# Side-chain changes in a minibinder against an actinomycete ACT domain protein

A leucine on a strand of the target, an ACT domain-containing protein from Actinomycetes, marked the site studied here. Beside it lay an alanine-rich helix, and around it several arginines. The binder was a helical miniprotein of 65 residues. All structures and outcomes described here were predicted by computation, and none was measured.

Target sequence: MDTPTERPVRARPTGDDVATAHPQDLEVRLPDRPGALADLGQALGERGVSLEGGGVFTRGGQAVAHYLVDDGPAALAAVAAAGLGPALARDVVMARLDQGTPGQLGALARLLGDAEVNVEAQYSDHAGNLVLLVADRHLAACREVIRAWRRR

Starting binder sequence: DEDLFSFLSDKQLDALFEWRDFLDEYDSLKSRFQVFEGFYVYLYEDNPDASDDEIDAALYYAFFN

The two are predicted to dock like this:
């Protein structure tokens, strides 16, 4: 008698770090059909994955979703099982802006530009944090700019 | 056996190679490993008779070769 939902977890021969505690950007190339976003939300919800900010944008007739998730592998499993995607999950950089001062995003964006950090996507999470998606090679530089920003 | 993908449905096989091709656009081992982890969960749940070794072999071949 098989009990597939309770099969033991086992080590994999990958040789890399297995998990991250940090929230990630889930990028999904959604199917070009009505209801695809609803299907994504339902699939993620059924696996207990919360969407903590983001959006969907059309680029060249293709819908691309970017959503902040708290469990990248679980989100990827949900997307695959729902027949959505392809997708990937990437680390992000988060910052808090002074909500009472106009122009803060622009000022931060200029500092990132001066540091040669291109921002691939920018949104806010549901707690009001700024979320920045940058190439993995830029993560360290982006984090340094944010660290310096906080000291202001 | 030389048939690494025989346990996969046509839909699962199509998705596997579509996702592989997508990942080839990115130079991130971490992201590729996370996709491997997520796809393992998906295939494990949908293929209750497949062994862990069968699933690992198919995913390793598709995502790391």
């Amino acid at each position: 008698m098989d009990t597939p939902t309770e099969r033991p977890v086992r080590a994999r021969p990958t040789g890399d770090d297995v998990a991250t505690a940090h929230p990630q950007d889930l990028e999904v190339r959604l199917p070009d059909r009505p209801g695809a976003l609803a299907d994504l939300g339902q699939a993620l919800g059924e696996r207990g994955v919360s969407l903590e900010g983001g959006g969907v944008f059309t680029r060249g007739g293709q819908a691309v979703a970017h959503y902040l998730v708290d469990d990248g592998p679980a989100a990827l499993a949900a997307v695959a099982a729902a027949g959505l995607g392809p997708a990937l999950a990437r680390d992000v950089v988060m910052a808090r802006l002074d909500q009472g001062t106009p122009g803060q995003l622009g000022a931060l964006a200029r500092l990132l530009g001066d540091a040669e950090v291109n921002v691939e996507a920018q949104y806010s999470d549901h707690a009001g944090n700024l979320v920045l998606l940058v190439a993995d090679r830029h993560l360290a530089a982006c984090r340094e700019v944010i660290r310096a920003w906080r000291r202001r | 056996d030389e048939d690494l993908f025989s346990f996969l449905s046509d839909k699962q096989l199509d998705a596997l190679f579509e996702w592989r091709d997508f990942l080839d656009e990115y130079d991130s081992l971490k992201s590729r490993f996370q996709v491997f982890e997520g796809f393992y969960v998906y295939l494990y749940e949908d293929n209750p008779d497949a062994s862990d070794d069968e699933i690992d072999a198919a995913l390793y071949y598709a995502f790391f070769n």

In the starting model, binder residues W19, F22 and V35 together covered target L76, V79, A80 and P86 to L88, with polar contacts around the edges. Each step made one change to the best design so far, initially the starting binder.

## 1. L29A

Binder L29, in the second helix, had no persistent contact with the target. Shortened to alanine, it gave a design that scored level with the start, and the change was dropped. A29 also stayed clear, although binder F33 now met target P13. The leucine apparently contributed little to the interface.

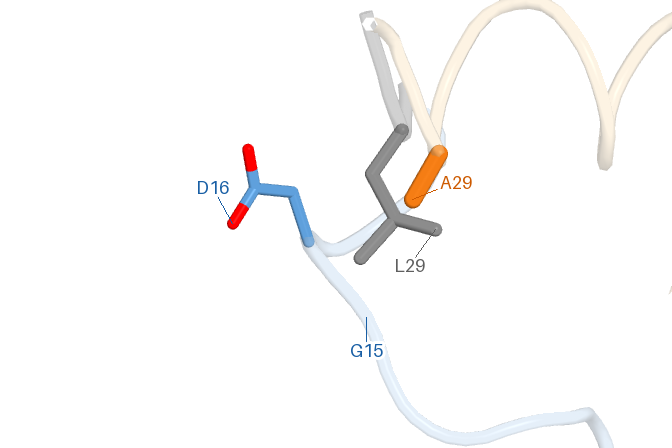
L29A near target G15 and D16, with the old side chain in gray, the new one in orange and target residues in blue. Each close-up shows one of several predicted models, with close polar atoms joined by dashes; only those that persist from model to model count as bonds in the text.

## 2. F22Y

In the first helix, binder F22 lay against target R29, P86, A87 and L88. Tyrosine scored about the same and was not kept. It preserved those contacts and added a hydrogen bond to target E27, while binder Q34 reached target P73. However, Q34 lost its bond to the target A89 backbone and binder V35 left L88, so gains and losses may have cancelled.

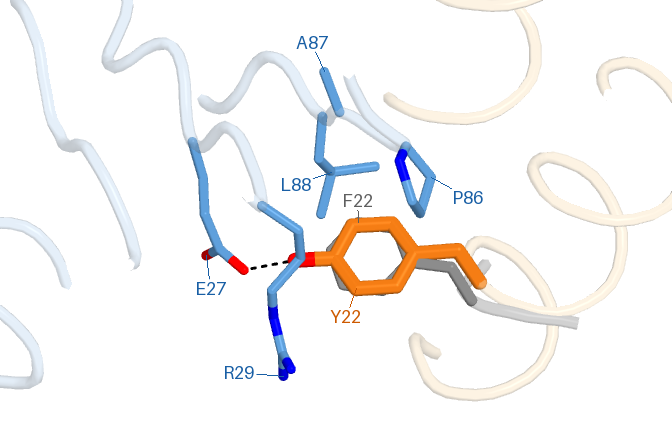
F22Y with target E27, R29, P86, A87 and L88.

## 3. F36E

Glutamate replaced binder F36, a second-helix residue with no regular target partner. The design scored no higher or lower and was set aside. E36 formed a salt bridge with target R10, and binder L23 met target L88. An exposed ion pair may barely repay the cost of shedding water.

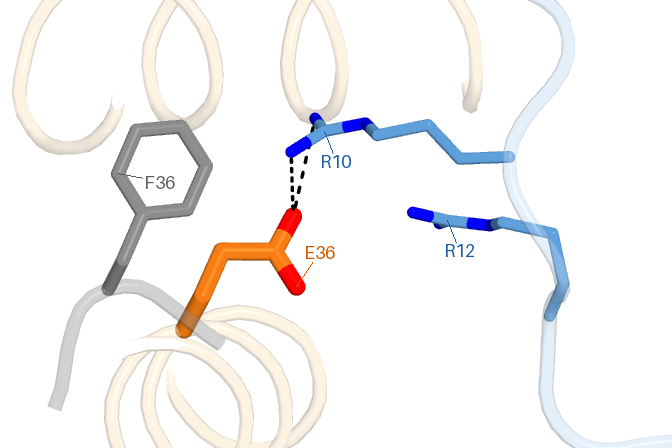
F36E with target R10 and R12.

## 4. E18R

Binder E18, in the first helix, rested against target P86. Reversing its charge left the design scoring as before, so glutamate stayed. R18 only grazed target G85 and P86, neither of which offers a charged side chain, which may explain the indifference.

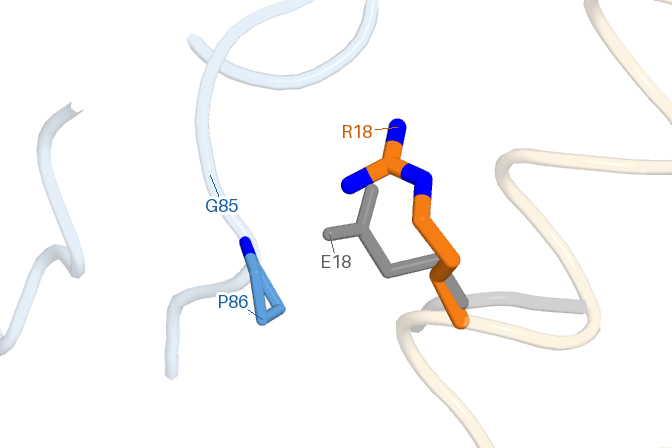
E18R with target G85 and P86.

## 5. K30E

This change reversed the charge of binder K30, which formed a salt bridge from the second helix to target D91. The variant scored on a par with the best design so far and was not adopted. The bridge disappeared, E30 brushed target D136, and the binder settled differently. Its Q34 exchanged the A89 backbone bond for contact with target P73, and its Y44 met target R12. The bridge seemed dispensable, though this rearrangement may have compensated.

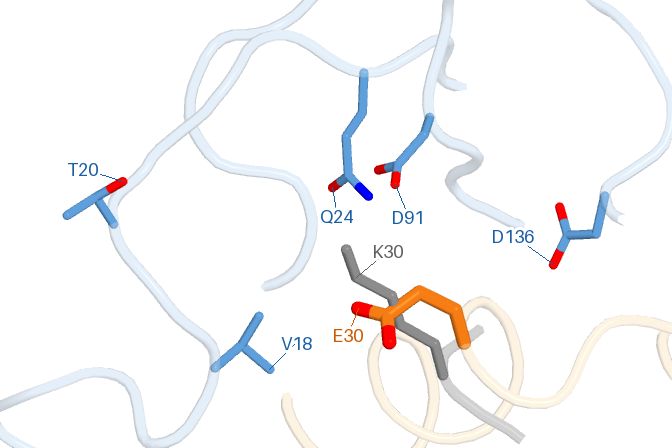
K30E with target V18, T20, Q24, D91 and D136.

## 6. F22W

Tryptophan was tried at binder F22, over target R29 and P86 to L88. It scored below the best design so far and was rejected. W22 reached target E27 but lost A87. Binder L23 met L88, while V35 left it and Q34 lost its backbone bond. Tyrosine had caused those last two losses without penalty, so the likelier problem was a poor fit of the bulkier indole.

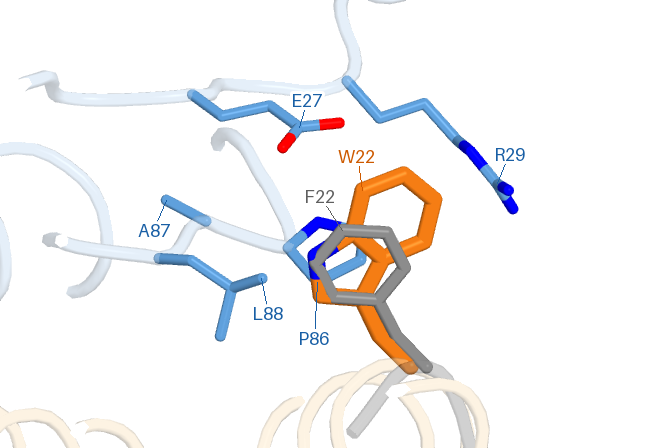
F22W with target E27, R29, P86, A87 and L88.

## 7. D53G

Binder D53, in the third helix, did not engage the target. With glycine there, the design scored much the same and was not retained. G53 made no lasting contact either, although the binder's placement moved. Glycine tends to weaken helices, but no cost was evident.

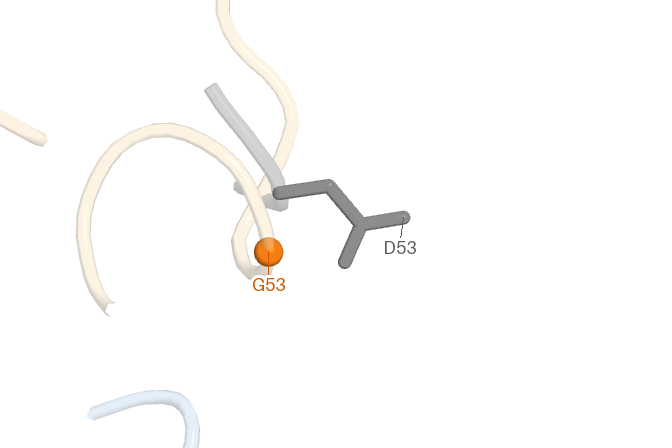
D53G, with no target residue near enough to be drawn.

## 8. D52F

Phenylalanine replaced binder D52, which paired with target R7 from the third helix. The result scored level, and aspartate remained. F52 gave up the salt bridge and leaned against target A11, suggesting that either a charged or a nonpolar contact would serve at this edge.

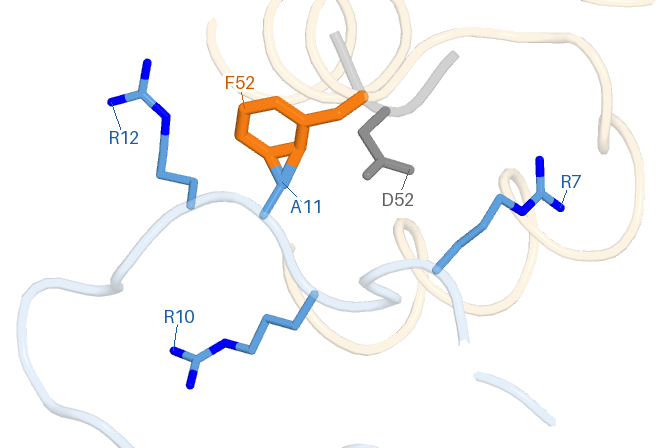
D52F with target R7, R10, A11 and R12.

## 9. Y42S

Binder Y42, in the second helix, covered target A80 and A81. The serine variant scored below the best design so far and was discarded. S42 still touched both alanines, so the identity of its partners did not explain the drop. A small polar side chain probably buried less of their surface than the ring had.

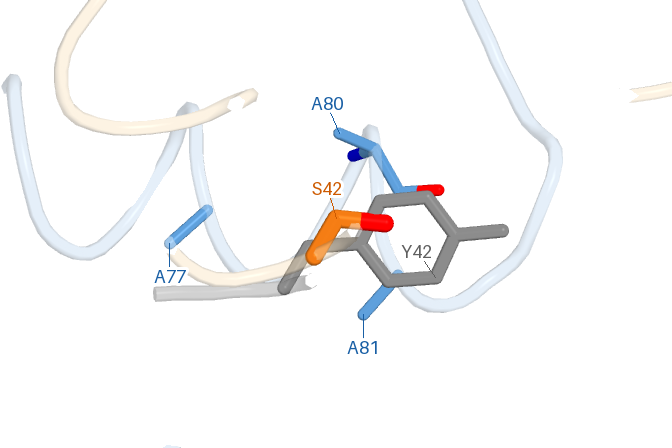
Y42S with target A77, A80 and A81.

## 10. D53E

Binder D53, still away from the target, was lengthened to glutamate. The design scored essentially unchanged, and the change was left behind. E53 found no partner. Together with the glycine result, this suggested a tolerant position outside the interface.

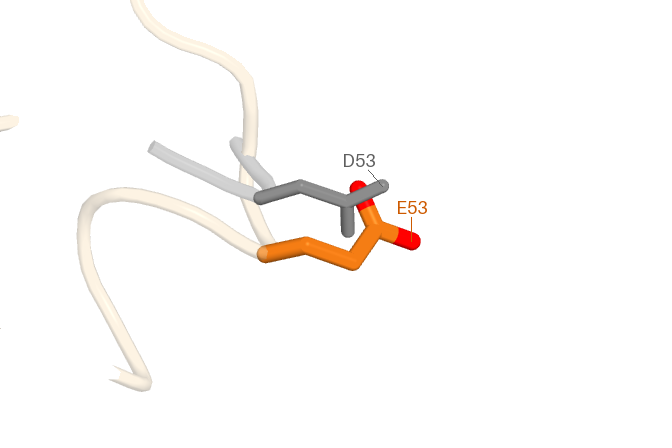
D53E, with no target residue within drawing range.

## 11. D56K

In the third helix, binder D56 formed a salt bridge with target R10. Its replacement by lysine scored above the starting binder and became the best design so far. K56 had no stable target contact, but the backbone of binder Y44 gained a hydrogen bond to target R7. The contacts did not readily explain the improvement. Lysine may have eased repulsion within the binder's acidic third helix.

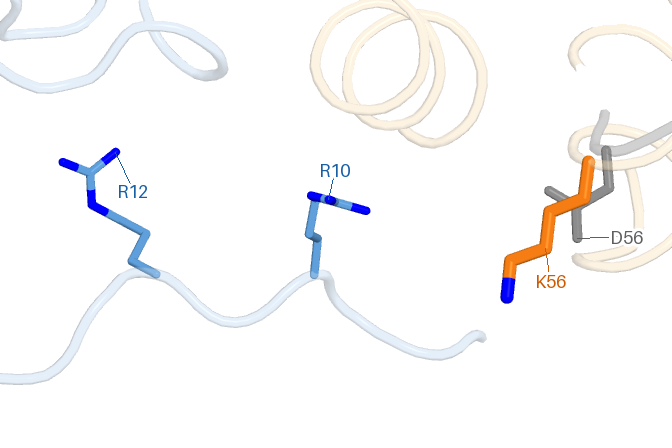
D56K with target R10 and R12.

## 12. F22L

With K56 in place, binder F22 was changed to leucine, removing the ring that met target R29 and P86 to L88. The variant scored alongside the best design so far and was not carried forward. L22 kept all these partners, although binder Y44 lost its packing and backbone bond with target R7. Moderate hydrophobic bulk, aromatic or not, seemed sufficient at position 22.

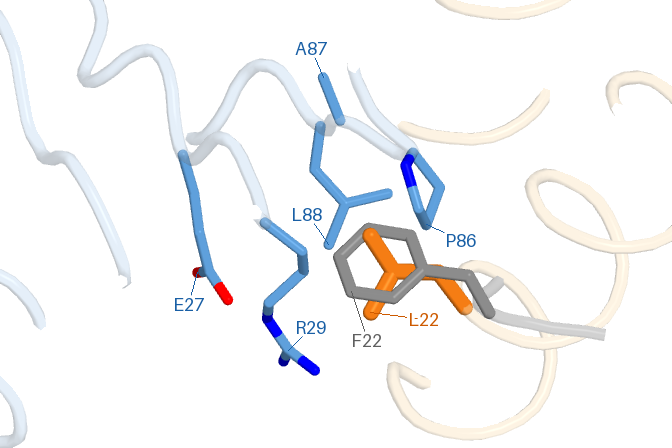
F22L with target E27, R29, P86, A87 and L88.

## 13. Y44K

Binder Y44, in the second helix, lay against target R7, bonded to it through its own backbone, and hydrogen-bonded to the target P8 backbone. Lysine scored about equally and was not taken up. K44 held no target contact, and binder A50 lost a backbone bond to R7, while binder F22 reached target E27. Attachment to this N-terminal loop of the target appeared to matter little.

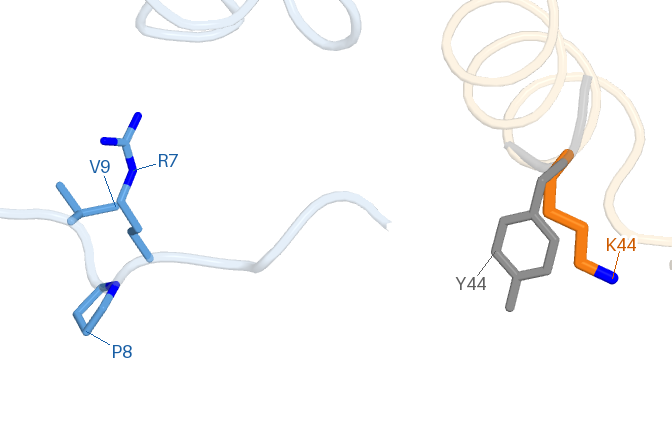
Y44K with target R7, P8 and V9.

## 14. Q34V

Valine replaced binder Q34, which hydrogen-bonded from the second helix to target Q24 and the A89 backbone. This design scored above the best design so far and took its place. V34 nestled against G72, P73 and L76 of the target helix, and binder L23 met target L88. Burying a compact nonpolar side chain there was probably worth more than polar bonds that competed with water.

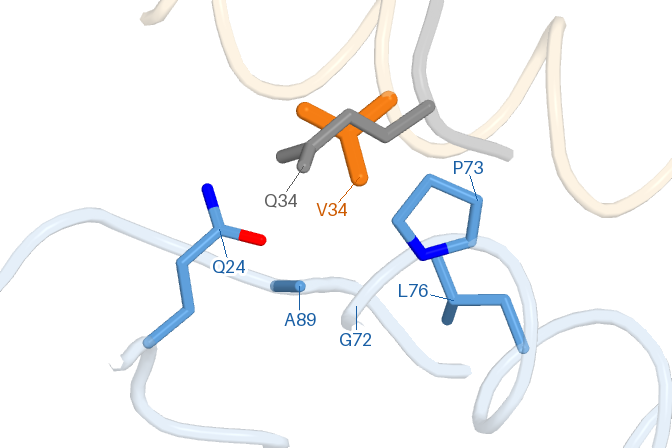
Q34V with target Q24, G72, P73, L76 and A89.

## 15. Y26W

Binder Y26, in the loop between the first two helices, hydrogen-bonded to target E27 and R29 and lay against E27, L88 and R90. Substituting tryptophan produced a design that scored below the best design so far, so tyrosine stayed. W26 kept the packing but neither hydrogen bond, and binder L23 withdrew from L88. The tyrosine hydroxyl, able both to donate and to accept, probably suited this charged pair better.

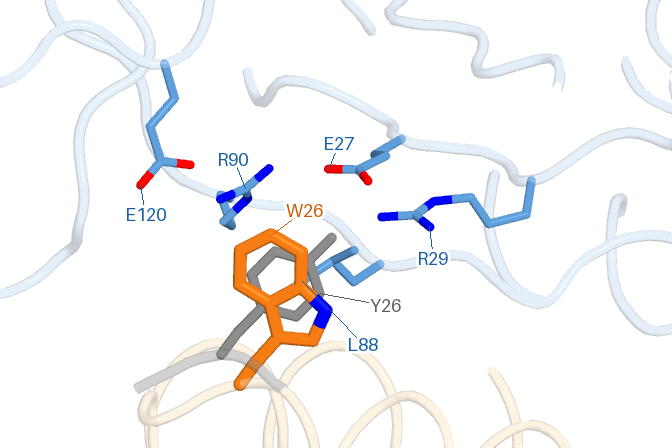
Y26W with target E27, R29, L88, R90 and E120.

## 16. Y44M

Methionine was placed at binder Y44, which in this design touched and hydrogen-bonded to target R7. It scored neither above nor below the best design so far and was not kept. Like lysine, M44 made no sustained contact, again suggesting that the tyrosine was optional.

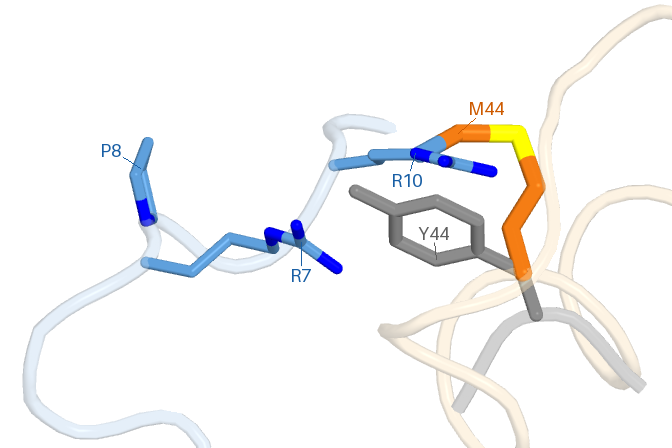
Y44M with target R7, P8 and R10.

## What the predictions favored

The best design overall carried D56K and Q34V. It scored above the start, and its interface was predicted with confidence.

Final binder sequence: DEDLFSFLSDKQLDALFEWRDFLDEYDSLKSRFVVFEGFYVYLYEDNPDASDDEIKAALYYAFFN

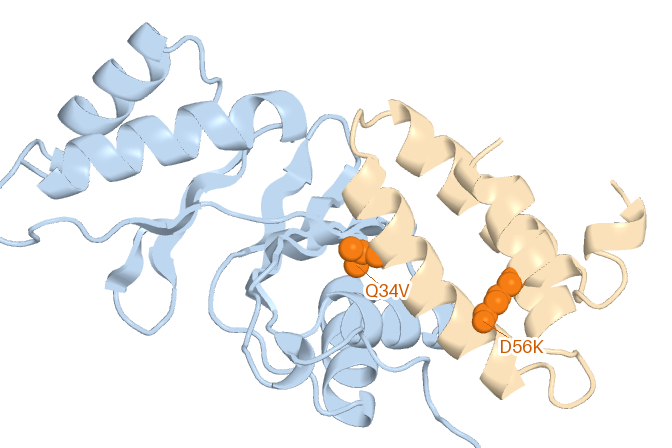
The final complex, with the target in pale blue, the binder in pale orange and the side chains changed from the start as orange spheres.

The predictions favored nonpolar coverage of the target helix and neighboring strand. Binder W19 and V35 occupied this surface, although neither was varied. Around them, the models preferred valine to glutamine at binder position 34, against target G72, P73 and L76, and tyrosine to serine at 42, over A80 and A81. Position 22, over target P86 to L88, accepted phenylalanine, tyrosine or leucine. Position 26 did better with a hydroxyl-bearing ring that could bond to target E27 and R29.

Peripheral salt bridges and contacts with target R7 and R10 added little to predicted binding, and binder position 56 fared better as an unpaired lysine than as a paired aspartate. The changes to avoid, according to the predictions, were tryptophan at binder position 22 or 26 and a small polar residue in place of Y42.